A glutamate flanked by arginines stands out on one helix of this target, a DUF86 domain-containing protein from Cellulomonas. Beside it lies a leucine-rich patch, bordered by a short loop.

Target sequence: MTRTPVHHVEDALEHLGVVRSHLDHVPTQAGLALDAVCMRLSAAIESIGRLPGPMRDAVCSGKWDRARGLRNRLVHGYESVEPAEVLRALERELDPLERGLHDAATPS

Starting 73-residue minibinder: PVSEEEKQEAIERMKAEVKKYAEEKKNAKSEEEKDAVSDRAFDYWKEEAKKNELTPEQAIEVLFFQVKVMRRN

A model of the two together, with the target as the first chain:
């Protein structure tokens, strides 16, 4: 396994760490926090998309198409994505996604 | 029209109710049941935010709190 895939995993984890921080610390400026979350989530999904297909699919628990679709909508316009959609997705998927990335970063 | 005081009371009531949803999710026996609890919590949030005329900022604030407590379960 090359250092390039691990680099993409580490980049995704860094972005998701910022997302997690906003979720764990209820923001005083919720609108700004949501913007930051959307930007970081989009960047994390982009990094995941650069992984080899089997690794990417394992990290996403088979839901890569959904993650890609969300990222594409975020990039093409915030107004096409409801706040509830982003935060609802994170409520269910942030922890599994981070676990998958951590597993991918750790040689077996 | 809903006053700012009434909105703040609603926000506190919503946060309290979300903690009950989080406990229900924690005790659910299957992923399908957990998803159903999450769906009901999001429906509750949407309806109460509209009913109490919360601003987008206020509604998003509550939703961040909701995700924080629901995600841990």
């Amino acid at each position: 396994m090359t250092r390039t895939p691990v680099h993409h995993v580490e980049d995704a984890l860094e972005h998701l760490g910022v997302v997690r921080s906003h979720l764990d610390h209820v923001p005083t400026q919720a609108g700004l926090a949501l913007d930051a979350v959307c930007m970081r989530l989009s960047a994390a999904i982009e990094s995941i998309g650069r992984l080899p297909g089997p690794m990417r699919d394992a990290v996403c628990s088979g839901k890569w198409d959904r993650a890609r679709g969300l990222r594409n909508r975020l990039v093409h316009g915030y107004e096409s994505v409801e706040p509830a959609e982003v935060l609802r997705a994170l409520e269910r998927e942030l922890d599994p996604l981070e676990r998958g990335l951590h597993d991918a970063a750790t040689p077996s | 029209p809903v006053s700012e005081e009434e909105k703040q009371e609603a926000i506190e009531r919503m946060k309290a109710e979300v903690k009950k949803y989080a406990e229900e999710k924690k005790n659910a026996k299957s992923e399908e049941e957990k998803d159903a609890v999450s769906d009901r919590a999001f429906d509750y949030w949407k309806e109460e935010a509209k009913k109490n005329e919360l601003t987008p900022e206020q509604a998003i604030e509550v939703l961040f709190f909701q995700v924080k407590v629901m995600r841990r379960n």

All structures and outcomes here are computed, and none has been checked by experiment. The binder meets the target mainly through its second and third helices. Each step changes the parent sequence, meaning the best design so far, and is compared with it.

## Step 1

What happens with S38->R + F42->D in the binder's second helix, together with E57->P + F65->I in the third? The set is predicted to impair binding. R38 forms a salt bridge with target E91 but comes close to the like-charged R92. D42 trades aromatic packing against target R88 for a salt bridge. P57 loses the glutamate's hydrogen bonds to the backbone of target A30 and G31, and I65 leaves target V26. The new charge pairs apparently do not cover these costs.

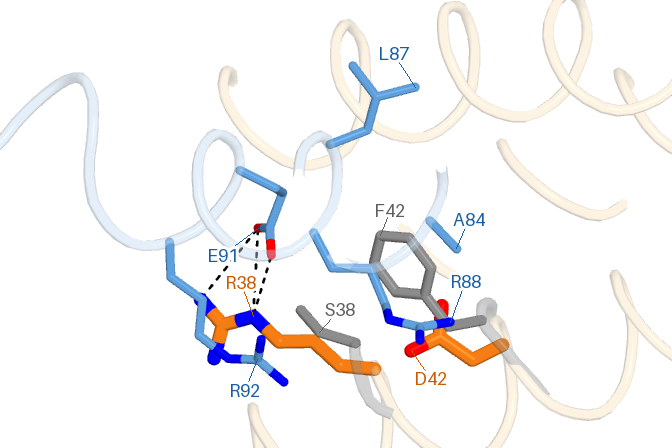
S38->R and F42->D near target R88, E91 and R92, with old side chains gray, new ones orange and target residues blue. These views use one predicted model apiece and draw its polar contacts as dashes; the text follows the consensus of the predictions, so the two can differ.

## Step 2

How does F42->Y + K46->R, both in the second helix, fare? It is predicted to improve binding and becomes the parent sequence. Y42 keeps a ring against target R88, reaches A84 and hydrogen-bonds to E91. Position 46 has no lasting target contact before or after, and binder F65 slips off target V26. The tyrosine offers the visible gain, but it is not tested alone.

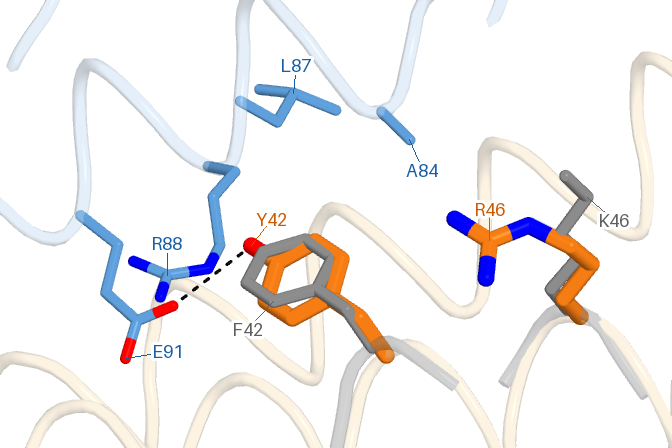
F42->Y and K46->R with target A84, L87, R88 and E91.

## Step 3

What follows from I60->F + E61->D in the third helix? This variant is predicted to bind more weakly. I60 fits among target A30, L34 and P83, whereas F60 keeps only L34 and P83. Binder F64 gains target A30 but loses H22 and V37, suggesting that the bulky ring disturbs its neighbor. Position 61 stays marginal with either acid.

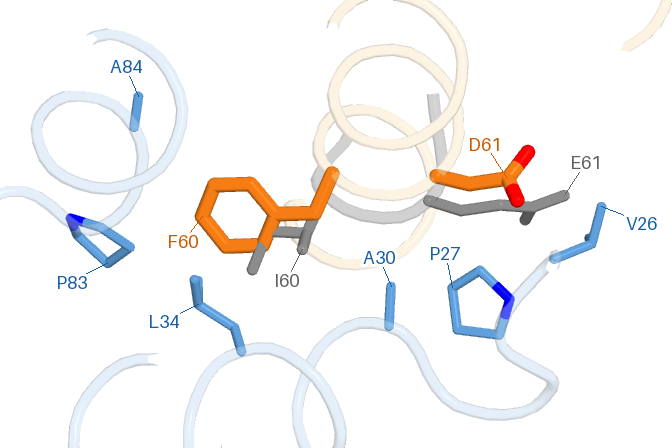
I60->F and E61->D with target V26, P27, A30, L34 and P83.

## Step 4

What about E57->M + R71->Y, at opposite ends of the third helix? The pair is predicted to be severely damaging. No reliable bound arrangement emerges, so only the old contacts can be read. Methionine cannot reproduce the hydrogen bonds from E57 to target A30 and G31, and tyrosine cannot replace the salt bridges from R71 to target D24 and D95. Losing both polar anchors may be the cause.

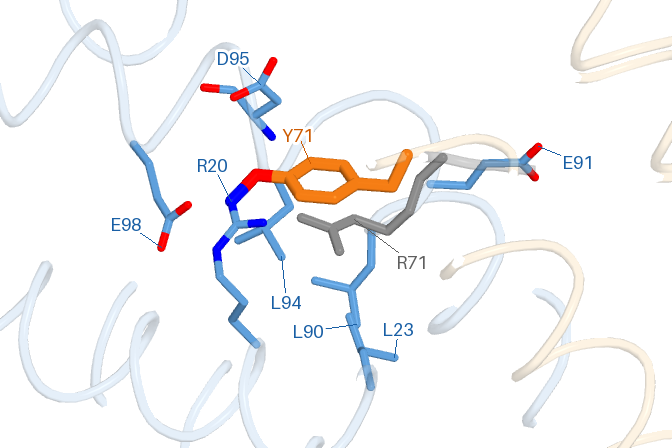
R71->Y with target R20, L23, E91, L94 and D95.

## Step 5

How does the middle of the third helix respond to L63->W + V67->M? These changes are predicted to impair binding greatly. In the parent sequence, L63 rests against target P83, A84 and L87, and V67 against L23, L87 and E91. The variant cannot be placed with confidence. Both replacements are larger, so crowding around L87 is a plausible explanation.

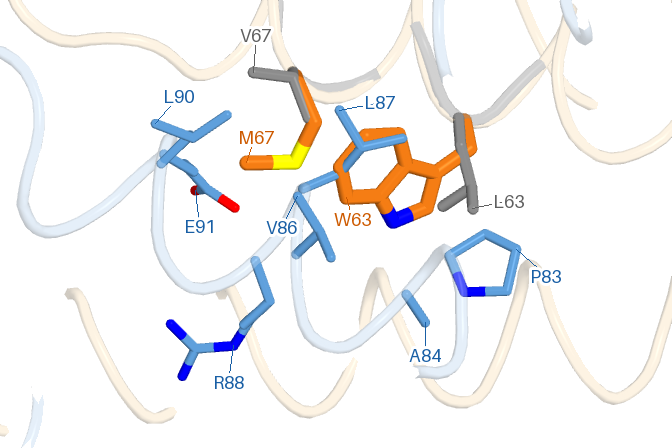
L63->W and V67->M, laid onto the earlier design's pose, with target P83, A84, L87 and E91.

## Step 6

What does E61->Q + F64->Y do in the same helix? It is predicted to be damaging. F64 nestles among target H22, L23, P27, A33, L34, V37 and L87. Y64 hydrogen-bonds to the backbone of L34 and touches A30, but gives up packing with H22, A33, L34 and V37. Q61 adds a hydrogen bond to the backbone of target P27. A hydroxyl seems poorly suited to this largely nonpolar pocket, even when it finds a partner.

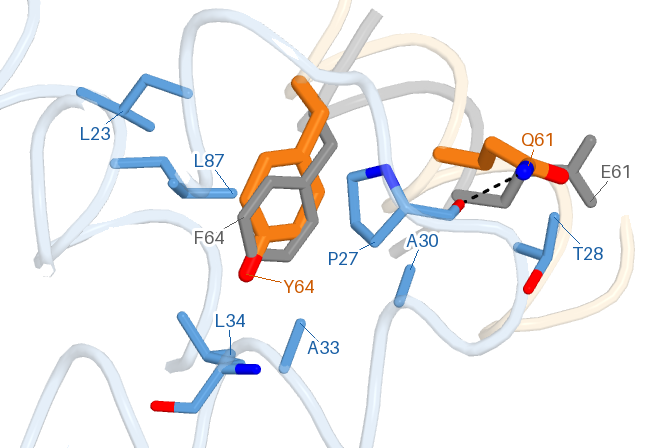
F64->Y and E61->Q with target L23, P27, A30, A33, L34 and L87.

## Step 7

What comes of Y42->F in the second helix with P56->R in the third? The result is predicted to bind more tightly, and both changes carry forward. F42 still lies against target A84 and R88, though the hydrogen bond to E91 is gone, so that bond appears dispensable. R56 brushes target G31, L34 and P83, where proline made no lasting contact. Such light touches do not clearly explain the gain.

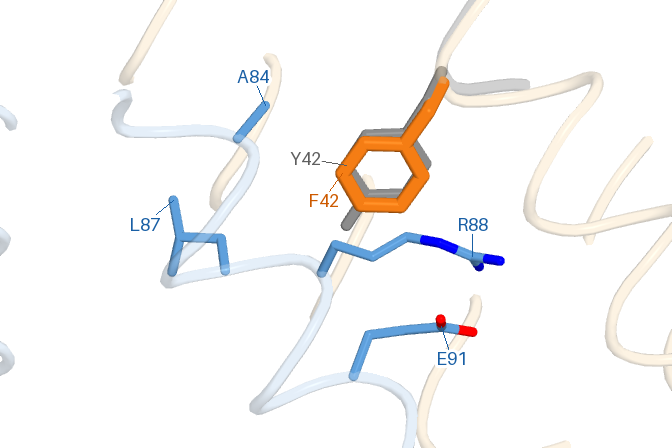
Y42->F with target A84, L87, R88 and E91.

## Step 8

How does D35->E + R46->D in the second helix, with F64->G + R71->A in the third, turn out? The combination is predicted to be highly damaging. Glycine empties the pocket that F64 filled, and alanine loses the salt bridges to target D24 and D95. The binder shifts, with E35 pairing with target K63 as well as R92, and D46 making no lasting contact. The two truncations are the likeliest causes, though their effects cannot be separated.

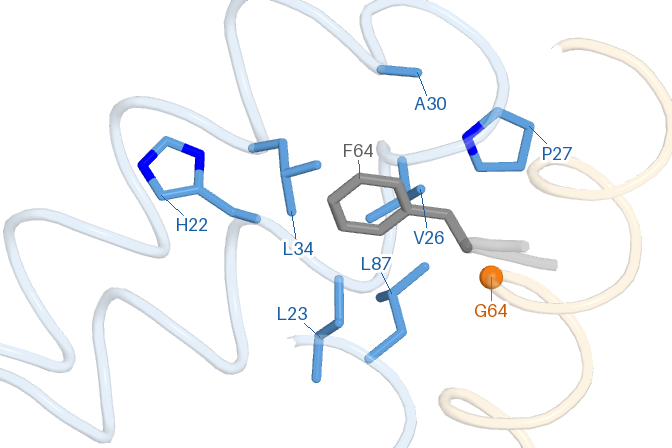
F64->G with target H22, L23, V26, P27, L34 and L87.

## Step 9

What is the effect of I60->L + R72->P in the third helix? The pair is predicted to be tolerated, with no clear gain, so the parent sequence stays. Leucine, the same size as isoleucine, covers the same target residues, A30, L34 and P83. P72 drops a salt bridge to target D24, which suggests that this link near the binder's end matters little.

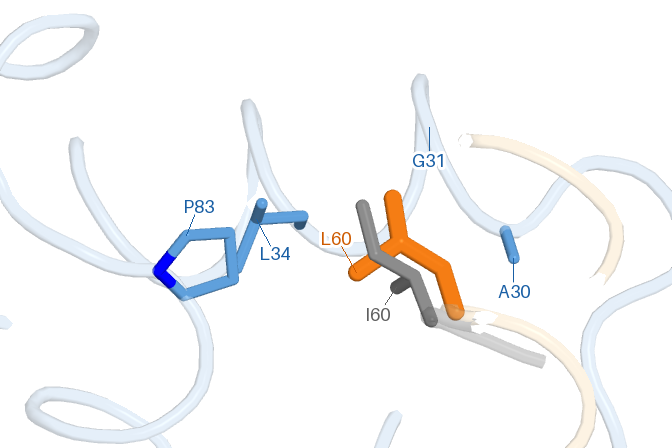
I60->L with target A30, G31, L34 and P83.

## Step 10

What if S38->Q + R46->W in the second helix accompanies I60->F + K68->L in the third? This design is predicted to bind much more weakly. Q38 touches target E91 without the serine's hydrogen bond. F60 retains only target L34, and binder L63, F64 and V67 each lose some packing. W46 reaches target V81, while L68 trades a hydrogen bond to the backbone of target D24 for contact with H25. As in step 3, a ring at 60 coincides with a looser hydrophobic core at the interface.

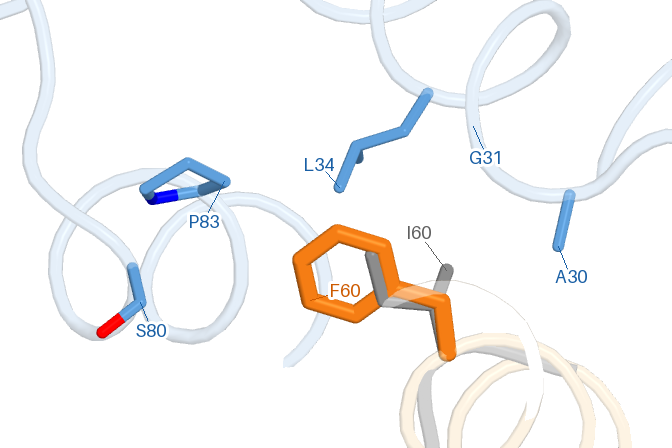
I60->F with target A30, G31, L34 and P83.

## Step 11

How does E32->D in the second helix fare with R56->K + E61->Q + K68->R in the third? Predicted binding is essentially unchanged, and the set is not kept. Each change is conservative. Position 32 stays clear of the target, K56 only grazes target P83, and R68 lies along D24 and H25. Q61 again hydrogen-bonds to the backbone of target P27, which points toward Y64 as the trouble in step 6.

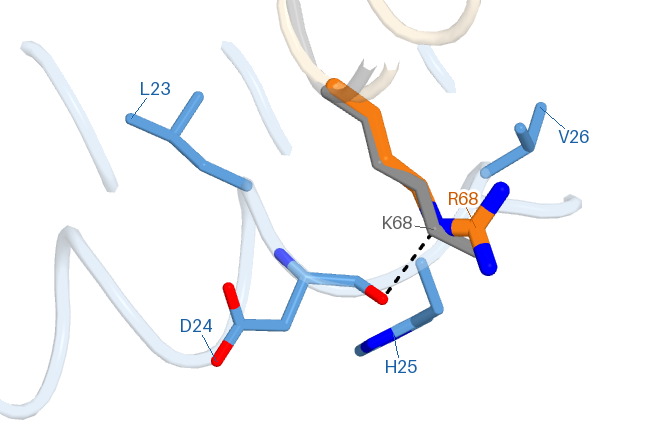
K68->R with target L23, D24, H25 and V26.

## Step 12

What results from R56->L + E57->W at the start of the third helix? These changes are predicted to impair binding sharply. L56 loses the arginine's light contacts, and W57 leans on target A30 and G31 instead of hydrogen-bonding to their backbone. Binder I60 loses target A30 and L34, and L63 loses P83. The large indole may prop this end of the helix away.

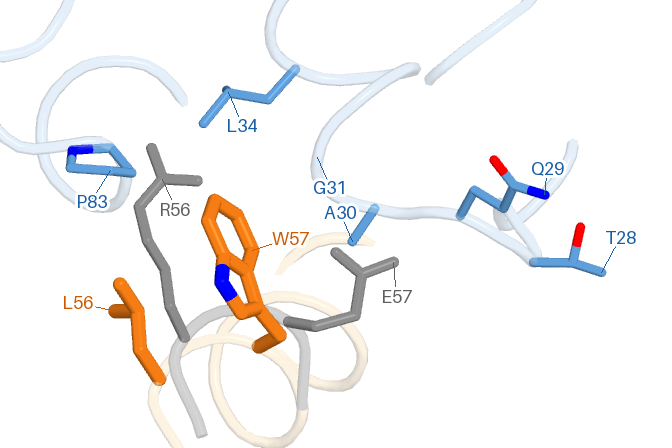
E57->W and R56->L with target Q29, A30, G31, L34 and P83.

## Step 13

What about D39->I in the second helix with M70->H in the third? The pair is predicted to impair binding. I39 still touches target R88 but cannot form the aspartate's salt bridge. H70 lies against target E91, as methionine does. The lost charge pairing is the more evident cost, although histidine may contribute.

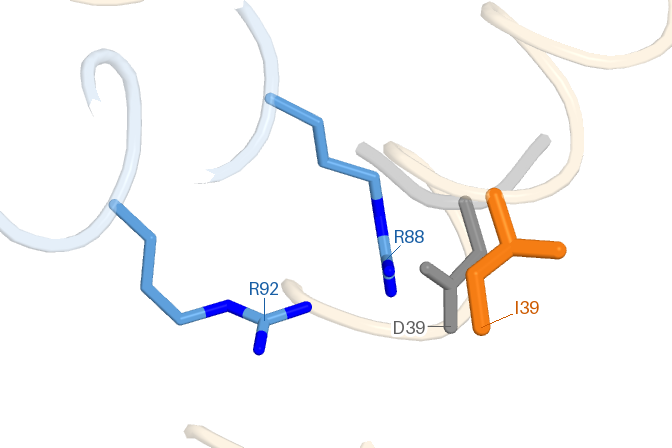
D39->I with target R88 and R92.

## Step 14

What happens with S30->T in a binder loop and D35->E in the second helix? Both together are predicted to be tolerated, leaving the parent sequence in place. Position 30 remains away from the target, and E35 preserves the salt bridge to target R92. Either acid seems able to reach this flexible arginine.

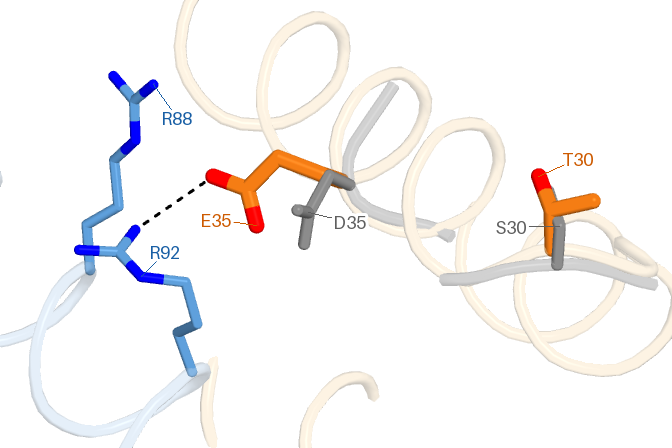
D35->E and S30->T with target R88 and R92.

## Step 15

How does E12->A in the first helix fare alongside Q66->L + K68->F + M70->L in the third? The set is predicted to be advantageous and becomes the parent sequence. F68 gives up the lysine's hydrogen bond to the backbone of target D24 but spreads across D24, H25 and V26. L70 maintains contact with target E91, and binder F42 gains L87. A12 and L66 make no lasting target contact, though both favor helices. The broader packing of F68 is a plausible contributor, but no variant isolates it.

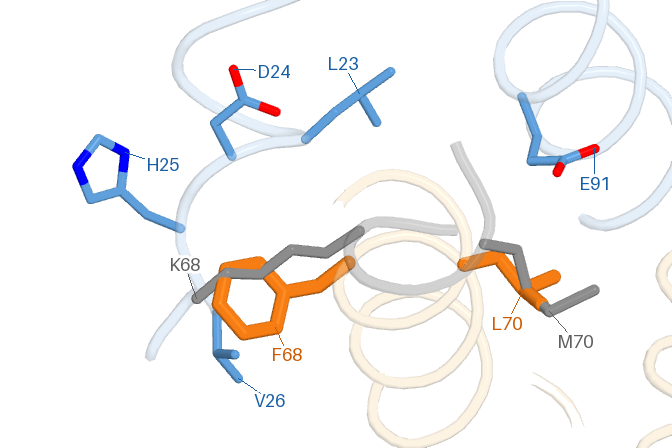
K68->F and M70->L with target D24, H25, V26 and E91.

## Step 16

What does F64->Q + V67->W do in the middle of the third helix? The variant is predicted to bind far more weakly. Of the whole F64 pocket, polar Q64 touches only target A30. W67 adds target L23 to the valine's contacts, but binder E57 loses its hydrogen bonds and F68 leaves target H25. Extra bulk at 67 apparently cannot make up for the vacated pocket.

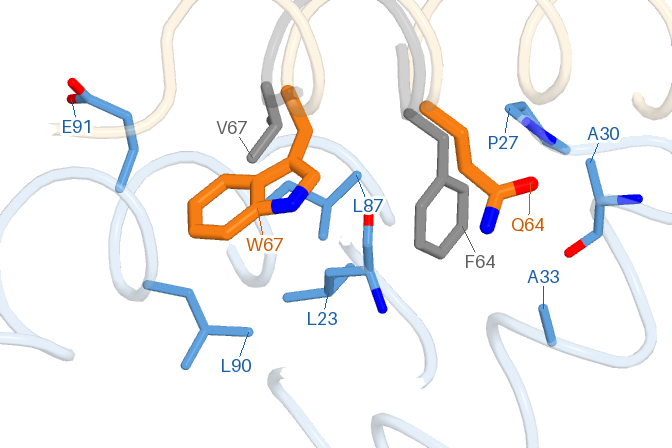
F64->Q and V67->W with target L23, P27, A30, A33, L87 and E91.

## Step 17

What follows from E57->Y + I60->V early in the third helix? The pair is predicted to be tolerated, without an advantage, and is not kept. V60 still reaches target A30, L34 and P83. Y57 rests against target G31 and forgoes the backbone hydrogen bonds, so these are not indispensable. The smaller valine may leave room for the ring.

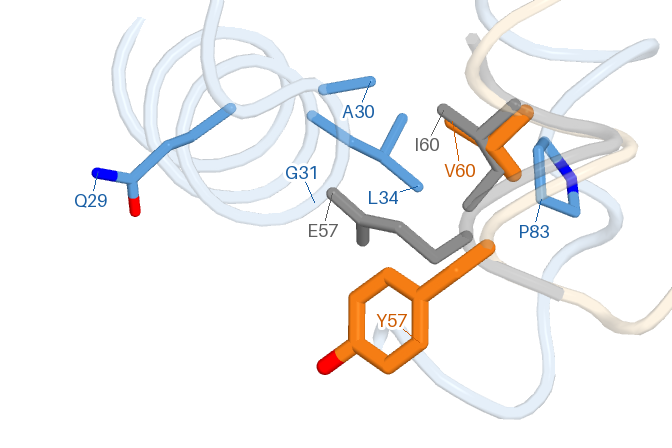
I60->V and E57->Y with target A30, G31, L34 and P83.

## What this target wants

The best design comes from step 15 and is predicted to bind far more tightly than the start, with a confidently modelled interface. It carries E12->A + K46->R + P56->R + Q66->L + K68->F + M70->L.

Final sequence: PVSEEEKQEAIARMKAEVKKYAEEKKNAKSEEEKDAVSDRAFDYWREEAKKNELTREQAIEVLFFLVFVLRRN

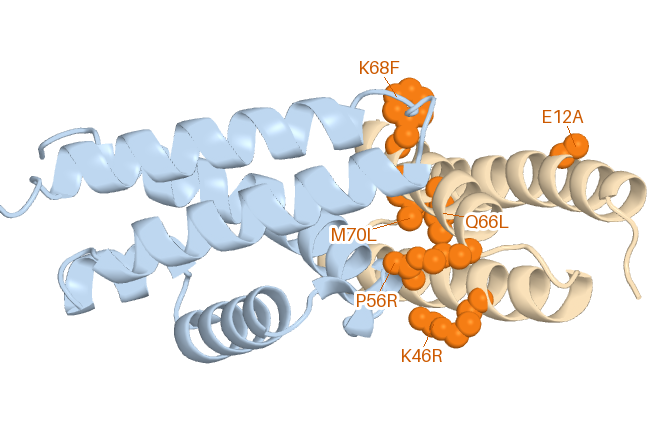
The final complex, with the target pale blue, the binder pale orange and side chains that differ from the start as orange spheres.

The predictions favor a closely fitted nonpolar center. Binder F64 fills the pocket lined by target L23, L34, V37 and L87, supported by isoleucine, leucine or valine at 60 and by L63 and V67. An aromatic ring suits 42, against target A84 and R88, and phenylalanine at 68 covers target D24, H25 and V26.

Around that center, they favor complementary polar groups: acids at binder 35 and 39 for target R88 and R92, K25 and S38 for target E91, and R71 for target D24 and D95. Glutamate at 57 suits the backbone of target A30 and G31, though tyrosine is tolerated alongside V60.

Since changes come in groups, the warnings are inferences. The predictions argue against polar or tiny residues at 64, added bulk at 60, 63 or 67, tryptophan at 57, and removing the charge at 39 or 71.